Side-chain swaps in a minibinder against a probable deacetylase

The starting design is a 66-residue minibinder, modelled with three helices and its N-terminal loop against probable N-acetyl-alpha-D-glucosaminyl L-malate deacetylase 2. All structures and binding changes here are computed predictions for each mutant, not measurements.

Target sequence: MKEHVLVILPHPDDESYGVAGLIALNRKKDIPVTYACATLGEMGRNMGDPFFANRETLPLLRKQELINACKEMDINDLRMLGLRDKTLEFEDDEYLADIMEEIIDDVKPSLIVTFYPGHGVHPDHDACGEAVIRALYRKKKEDRPRTICMAITRNREEVLGEADVVLDIKEVADIKMNALRAHRTQTEGMLRELEEKLKNNEPVMATWFEEEIYWTYQWND

Starting binder: SSKPISEMTVAEMAAFFKRLAEARLLDTGSRDEPDRADVRDHAAKIYLVFGVPDELWDPVTELIMQ

The two are predicted to dock like this:
């Protein structure tokens, strides 16, 4: 079987928070990874003090941060879809699904990673996951690639049960940290505090860089 | 020096994460109020990164938003 991982997420940094370890492990095995990032995070709120950006220039900075994060994770195919931050939920459902279907058909992935619909917290996360799932429902069930999802709602385990995919990422934890650092406008303050606490070897905080967890999407047709 | 998250009260967590959220939400070219969806997104990511127990997410978030 030819392996190709397709990651589809809406904002620059989503992939580093949730998928950096999975990406890095696959790349160490020379498995191709395509990342389709729907927006450039244009509505991000950190413009600096002193100013390093404004509403017009922030997407340019985040584009470069995304490119740099992809280099850290050795992603060989980054696709920037040109959709607008905070607007995905307002796009026509079939139109978003058309976009996702075209990418899926082009890549022919063996594994898809996205947000679990209803468990993204942010409306763009849910809209992105819903669009991917809608596109996959257009295919015969036997033709759908394995699809695993991030879920970040408080009640994710109550509603979905325990995650059935638990990936040990300790081997590539430094790559995940560096990918997060590349998203400097989004992560700098948090990472400074995280790194200080990691020096104290707190077990709860170390788990984030030891495992990545996902729920396999269960088709209901 | 900082206190481990596991030893913090809910109020201490809220103060800690409020400082992080405010740093992420700086908009020196605007006086816009934070969008609650943005706050909840940042909070969820931060709580997962720092390992905040699920039952404490809502109490901590409510204090942050005061």
């Amino acid at each position: 079987m030819k392996e190709h991982v397709l990651v589809i997420l809406p904002h620059p940094d989503d992939e580093s928070y949730g998928v950096a370890g999975l990406i890095a492990l696959n790349r160490k095995k020379d498995i191709p990874v395509t990342y389709a990032c729907a927006t450039l995070g244009e509505m991000g709120r950190n413009m600096g003090d002193p100013f390093f950006a404004n509403r017009e220039t922030l997407p340019l900075l985040r584009k470069q941060e995304l490119i740099n994060a992809c280099k850290e994770m050795d992603i060989n195919d980054l696709r920037m879809l040109g959709l607008r931050d905070k607007t995905l939920e307002f796009e026509d459902d079939e139109y978003l699904a058309d976009i996702m279907e075209e990418i899926i058909d082009d890549v022919k992935p063996s594994l898809i990673v996205t947000f679990y619909p209803g468990h993204g917290v942010h409306p763009d996360h849910d809209a992105c996951g819903e669009a991917v799932i809608r596109a996959l429902y257009r295919k015969k069930k036997e033709d759908r690639p394995r699809t695993i999802c991030m879920a970040i709602t408080r009640n994710r385990e109550e509603v979905l049960g325990e995650a059935d995919v638990v990936l040990d990422i300790k081997e590539v934890a430094d790559i995940k940290m560096n990918a997060l650092r590349a998203h400097r406008t989004q992560t700098e303050g948090m990472l400074r505090e995280l790194e200080e606490k990691l020096k104290n070897n707190e077990p709860v905080m170390a788990t984030w860089f030891e495992e990545e967890i996902y729920w396999t999407y269960q088709w209901n047709d | 020096s900082s206190k481990p998250i596991s030893e913090m009260t809910v109020a201490e967590m809220a103060a800690f994460f409020k400082r992080l959220a405010e740093a992420r939400l700086l908009d020196t070219g605007s006086r816009d109020e934070p969008d609650r969806a943005d706050v909840r997104d940042h909070a969820a990511k931060i709580y997962l990164v720092f390992g905040v127990p699920d039952e404490l997410w809502d109490p901590v978030t409510e204090l942050i938003m005061q």

Binder helix 2 supplies much of the interface. Its Lys45 pairs with target Asp13 and Asp14, and its Asp35 and Asp38 with target Lys86, while Leu48, Val49 and Phe50 cover a largely nonpolar target surface that includes Tyr17, Ile152, Met190, Leu194 and Trp208. The binder's N-terminal loop lies along target Lys197 and Glu202, helix 1 meets Gln186 and Glu193, and helix 3 reaches Arg154 and Arg156. Each mutant is built on and compared with the current lead, initially this design.

1. Following p.Ala44Val/p.Leu48Gln, predicted binding to the target is essentially unaltered. In helix 2, Val44 rests against target Ile152, which alanine only grazed, while Gln48 keeps leucine's contact with Ile152 but loses Trp208. The pair cannot reveal either swap's separate effect, and neither is kept.

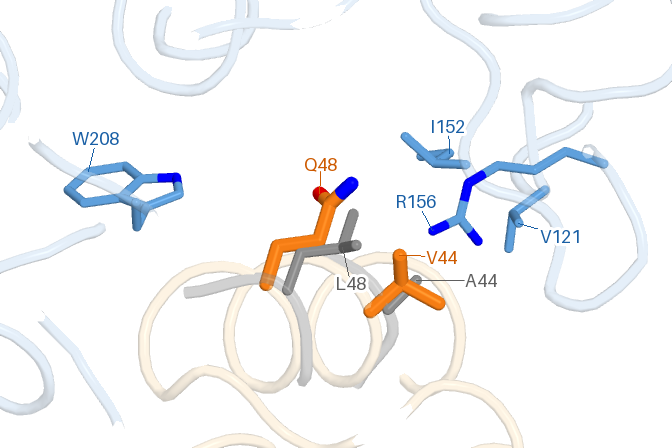
The p.Ala44Val/p.Leu48Gln swaps, with old side chains in gray, new ones in orange, and target Val121, Ile152, Arg156 and Trp208 in blue. Only one of the repeated predictions is pictured each time, with dashes for its possible hydrogen bonds; the description keeps to bonds found in a majority of the models.

2. The status of p.Phe50Ala is a predicted affinity far below the current lead's. The helix 2 phenylalanine lies against target Met190, Glu193, Leu194, Lys197 and Met205, whereas the mutant cannot be placed reliably. A methyl group probably leaves too much of this pocket empty, and Phe50 stays.

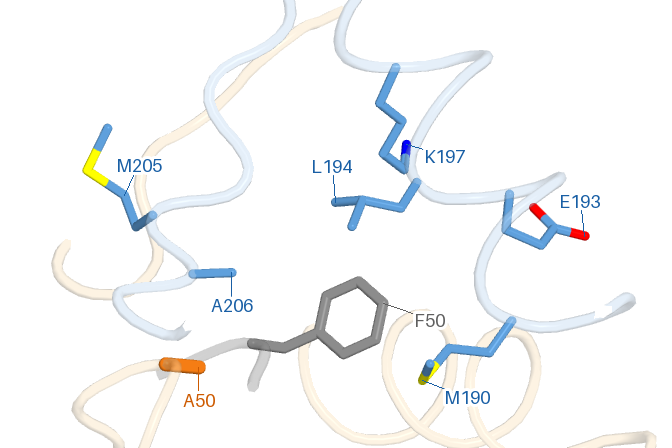
The p.Phe50Ala swap with target Met190, Glu193, Leu194, Lys197, Met205 and Ala206.

3. The predicted outcome of p.Ser2Gln/p.Phe50Leu for engagement of the target is a large loss. The swaps replace a loop serine that hydrogen-bonds to target Lys197 and the pocket-filling ring, and no dependable bound structure emerges. Mutant 2 makes the missing ring the likelier cause, though Gln2 may contribute. Both swaps are dropped.

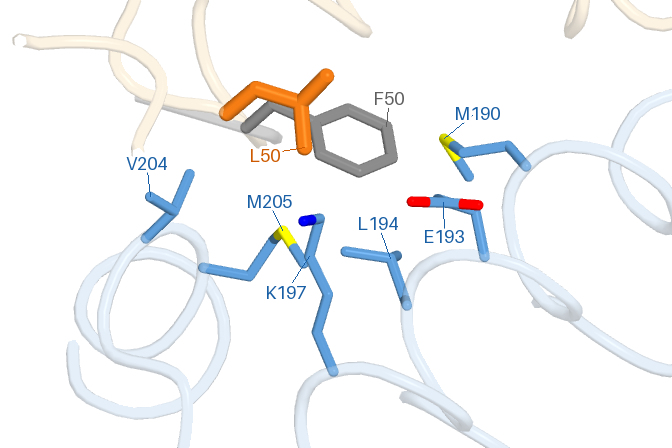
The p.Phe50Leu swap with target Met190, Glu193, Leu194, Lys197, Val204 and Met205.

4. The p.Ala44Val mutant looks, as modelled, like neither a better nor a worse binder than the current lead. Valine settles against target Val121 and Ile152, which alanine hardly reaches. The added nonpolar contact brings no evident benefit, so Ala44 remains.

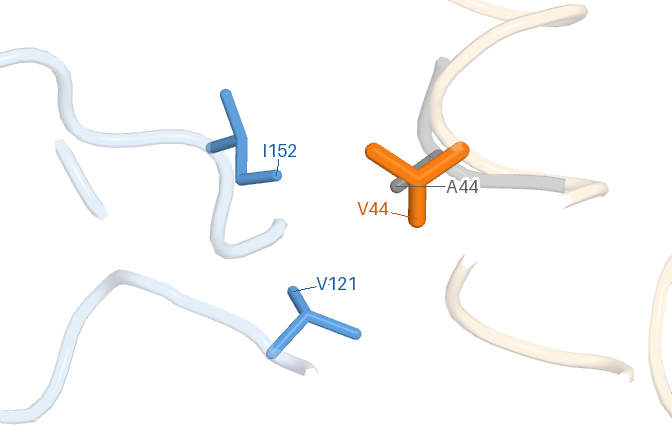
The p.Ala44Val swap beside target Val121 and Ile152.

5. With p.Asp58Tyr, the binder is expected to hold the target about as firmly. On helix 3, a salt bridge to target Arg154 becomes a hydrogen bond, with packing preserved, and binder Pro34 gains contact with target Arg45. One polar partner for Arg154 seems to substitute for another, and the lead is unchanged.

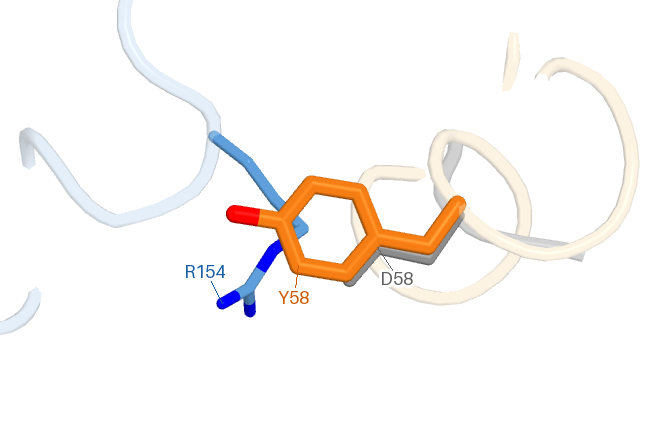
The p.Asp58Tyr swap beside target Arg154.

6. Following p.His42Phe, predicted binding is greatly enhanced. Neither side chain at this helix 2 position touches the target consistently, and the one gain, binder Pro34 against target Arg45, also appears in mutant 5 without benefit. The contacts therefore do not explain the result, although a more hydrophobic ring might steady the binder's own fold. This mutant becomes the current lead.

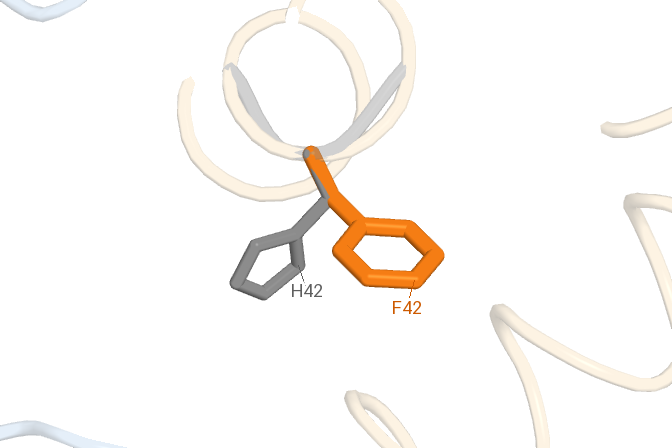
The p.His42Phe swap, with no target residue near enough to be drawn.

7. For p.Asp54Ala, computed affinity is retained at about the current lead's level. Helix 3 gives up a salt bridge to target Arg156 but also sheds a negative charge near target Glu157, effects that may cancel. Ala54 just brushes target Arg154, and binder Trp57 picks up target Thr153. The swap is not kept.

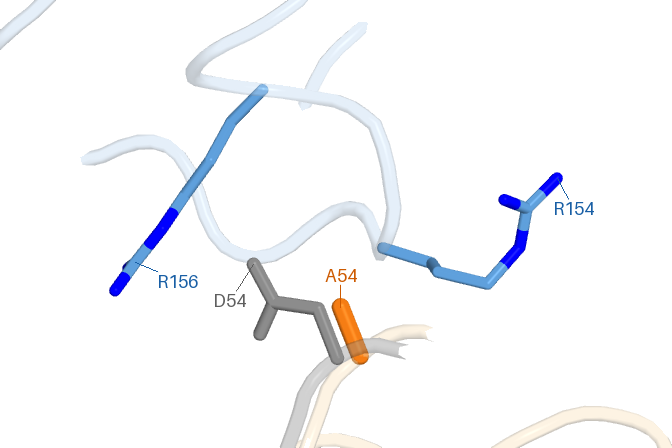
The p.Asp54Ala swap with target Arg154 and Arg156.

8. The outcome of p.Ser1Trp/p.Arg24His for modelled engagement is no real change. At the N-terminus, a backbone hydrogen bond to target Lys197 gives way to a glancing contact with Glu196. In helix 1, His24 loses arginine's bond to the side chain of target Gln186, but still packs there, bonds to its backbone, and adds a backbone-to-backbone bond with target Asn46. These exchanges may balance, and neither swap goes forward.

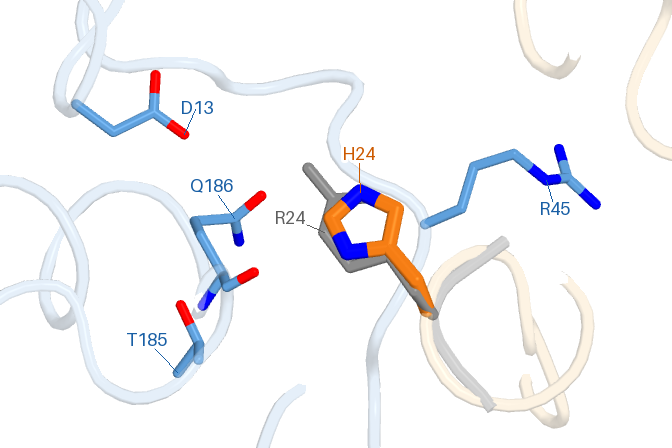
The p.Arg24His swap with target Asp13, Arg45, Thr185 and Gln186.

9. The p.Phe42Tyr mutant looks about equal to the current lead in predicted binding. Tyrosine skims target Tyr17, Gln186 and Met190, where phenylalanine has no lasting contact. This suggests that their shared six-membered ring matters more than the hydroxyl. Phe42 stays.

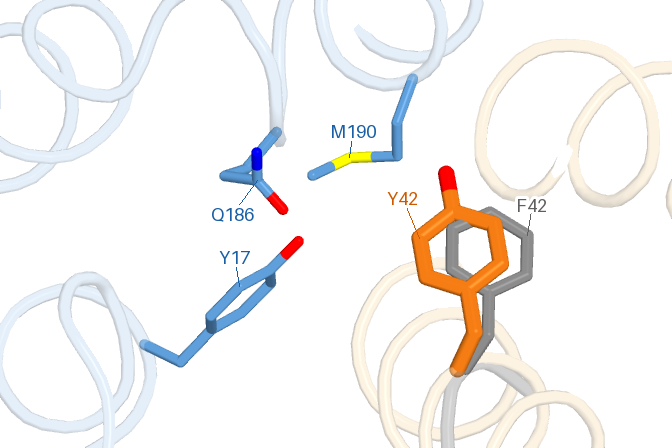
The p.Phe42Tyr swap with target Tyr17, Gln186 and Met190.

10. With p.Val49Tyr, the binder is predicted to hold the target far less firmly. The helix 2 valine nestles among target Tyr17, Leu194 and Trp208, while the mutant finds no convincing placement. The site is probably too tight for a large ring with a polar tip, and Val49 is retained.

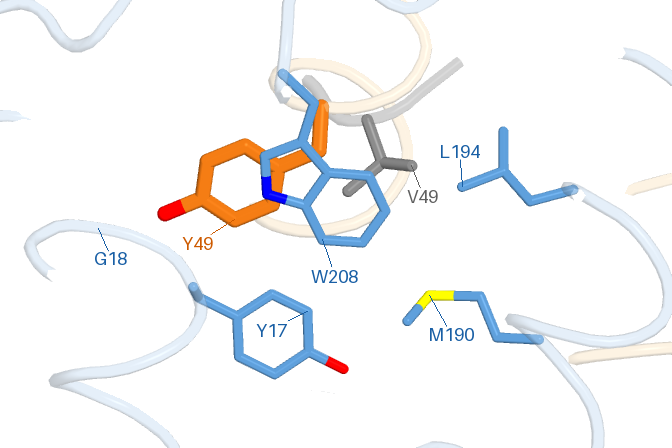
The p.Val49Tyr swap with target Tyr17, Gly18, Met190, Leu194 and Trp208.

11. Following p.Ala44Met/p.Trp57Gln, computed binding is sharply reduced. In the lead, Ala44 sits at the edge of target Val121 and Ile152, and Trp57 of helix 3 lies against target Arg154 and Arg156. The mutant's position is too uncertain to assign contacts. Methionine may crowd a space that accepts valine, or the arginines may need a broad aromatic face, but the pair cannot separate these causes. Both swaps are discarded.

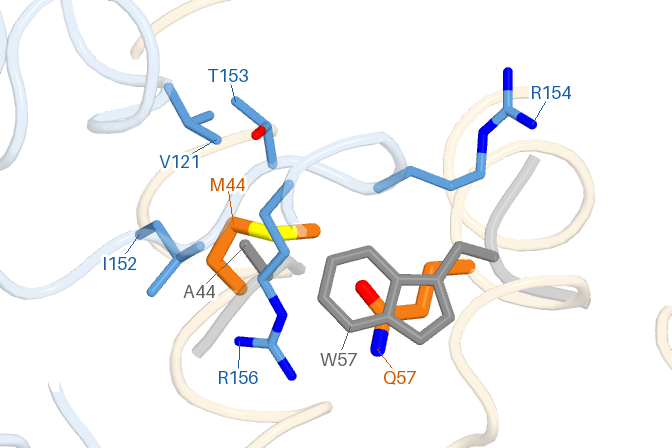
The p.Ala44Met/p.Trp57Gln swaps with target Val121, Ile152, Thr153, Arg154 and Arg156.

12. The status of p.Leu48Gln alone is diminished predicted affinity versus the current lead. Leucine's packing against target Ile152 and Trp208 fades to faint contact with Ile152 and Arg156. Binder Arg24 loses a hydrogen bond and packing with target Gln186, and binder Asp27 leaves target Arg45, although binder Ala37 and Ile46 gain target Pro123 and Met190, respectively. A polar amide seems less suited to this patch; in mutant 1, Val44 or the different background may have masked the cost. The lead stands.

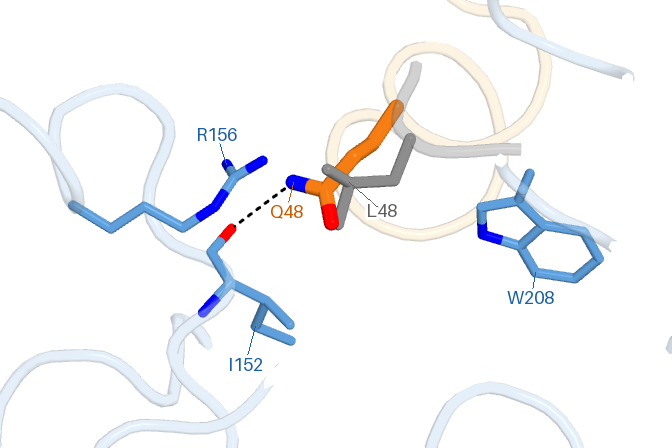
The p.Leu48Gln swap with target Ile152, Arg156 and Trp208.

13. The expected outcome of p.Glu33Trp for target engagement is no appreciable change. Glutamate, early in helix 2, only grazes target Arg45, and tryptophan finds no regular partner. Binder Asp27 also loses Arg45. Position 33 appears peripheral, and the swap is set aside.

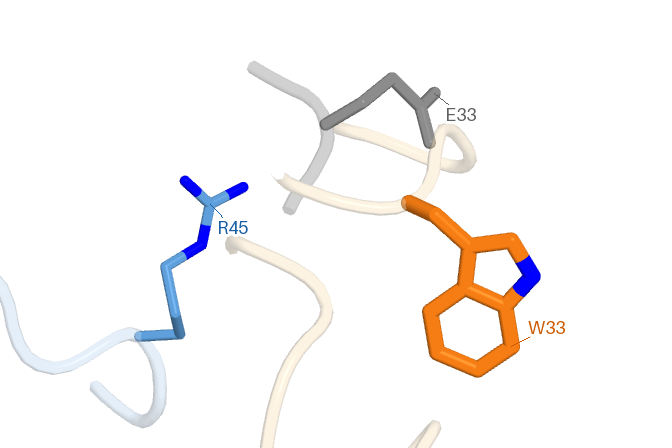
The p.Glu33Trp swap with target Arg45.

14. The p.Ala23Glu mutant looks, by prediction, like a better binder than the current lead. Alanine in helix 1 scarcely meets target Asn46, whereas glutamate forms a salt bridge with target Arg192. Neighbouring binder Arg24 also gains one with target Asp13. Better charge pairing plausibly explains the gain, and Glu23 joins Phe42 in the lead.

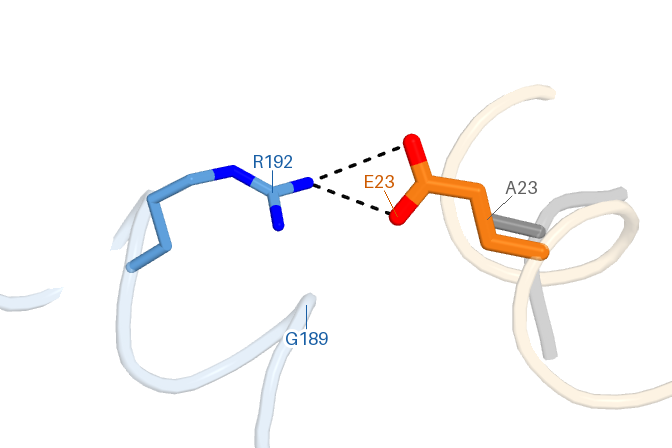
The p.Ala23Glu swap with target Gly189 and Arg192.

15. With p.Pro34Gly/p.Leu48Ile, the binder is predicted to hold the target more firmly. In helix 2, position 34 trades packing against target Arg45 for a light touch on Lys86. Leu48 by now rests only on target Ile152, and isoleucine, still nonpolar, adds Arg156. Elsewhere, binder Ile5 gains a backbone hydrogen bond to target Glu202, binder Ala37 meets target His122, and binder Leu25 exchanges a backbone bond to target Arg45 for packing against Met47. Binder Arg24 and Asp27 lose target Asp13 and Met47, respectively. The binder seems to resettle, and neither swap can be credited alone. Both enter the lead.

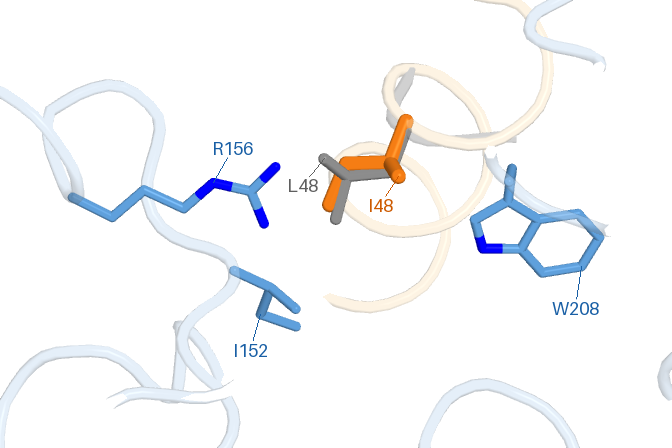
The p.Leu48Ile swap with target Ile152, Arg156 and Trp208.

16. Following p.Pro4Glu, modelled binding is greatly reduced. The loop proline rests on target Glu202, whereas glutamate merely brushes Glu202 and Pro203. Binder Ser1 loses its backbone bond to target Lys197, and binder Ile5 loses both its packing there and its backbone bond to Glu202. Added flexibility and repulsion between like charges may together loosen the loop. Pro4 stays.

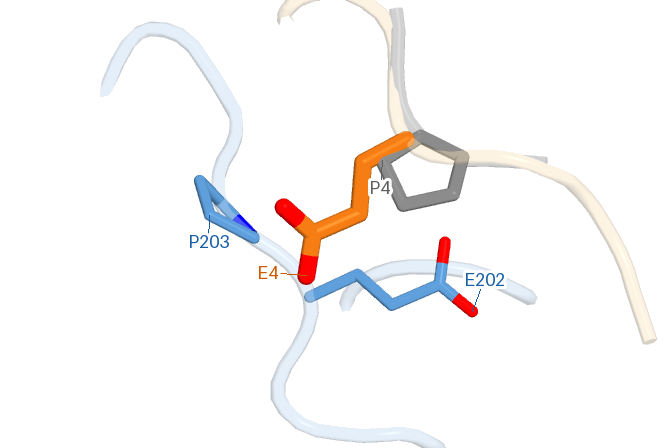
The p.Pro4Glu swap with target Glu202 and Pro203.

The best design overall is mutant 15, carrying p.Ala23Glu/p.Pro34Gly/p.His42Phe/p.Leu48Ile. It is predicted to bind far better than the start, with a confidently modelled interface.

Final binder: SSKPISEMTVAEMAAFFKRLAEERLLDTGSRDEGDRADVRDFAAKIYIVFGVPDELWDPVTELIMQ

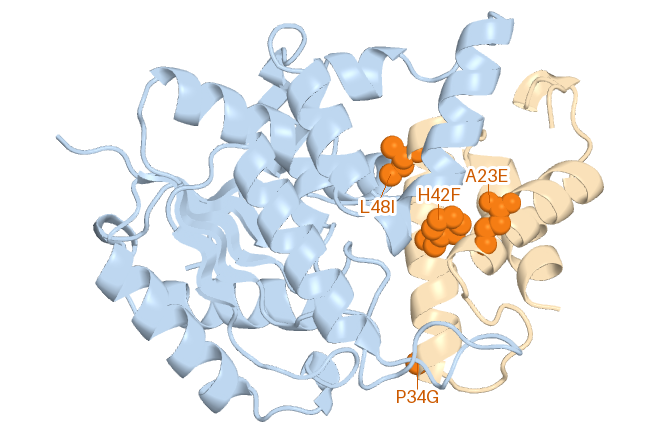
The whole final complex, with the target pale blue, the binder pale orange, and side chains that differ from the start as orange spheres.

Against this target, the predictions favor a nonpolar stretch on binder helix 2: phenylalanine at 50 by target Met190 and Leu194, compact valine at 49 by target Tyr17 and Trp208, and an aliphatic residue at 48 by target Ile152. They also favor phenylalanine or tyrosine at 42, despite little direct contact, glutamate at 23 opposite target Arg192, and proline at 4 against target Glu202. Binder Gly34 and Ile48 are supported only as a pair. Salt bridges from binder Lys45 to target Asp13 and Asp14, and from binder Asp38 to target Lys86, appear in both the starting and final designs but are untested. Binder positions 33, 54 and 58 tolerate the swaps tried.

The predictions argue against shrinking binder Phe50, placing a bulky ring at 49 or putting an acid at 4. Glutamine at 48 is risky, and a small residue at 44 with tryptophan at 57 remains the safer combination.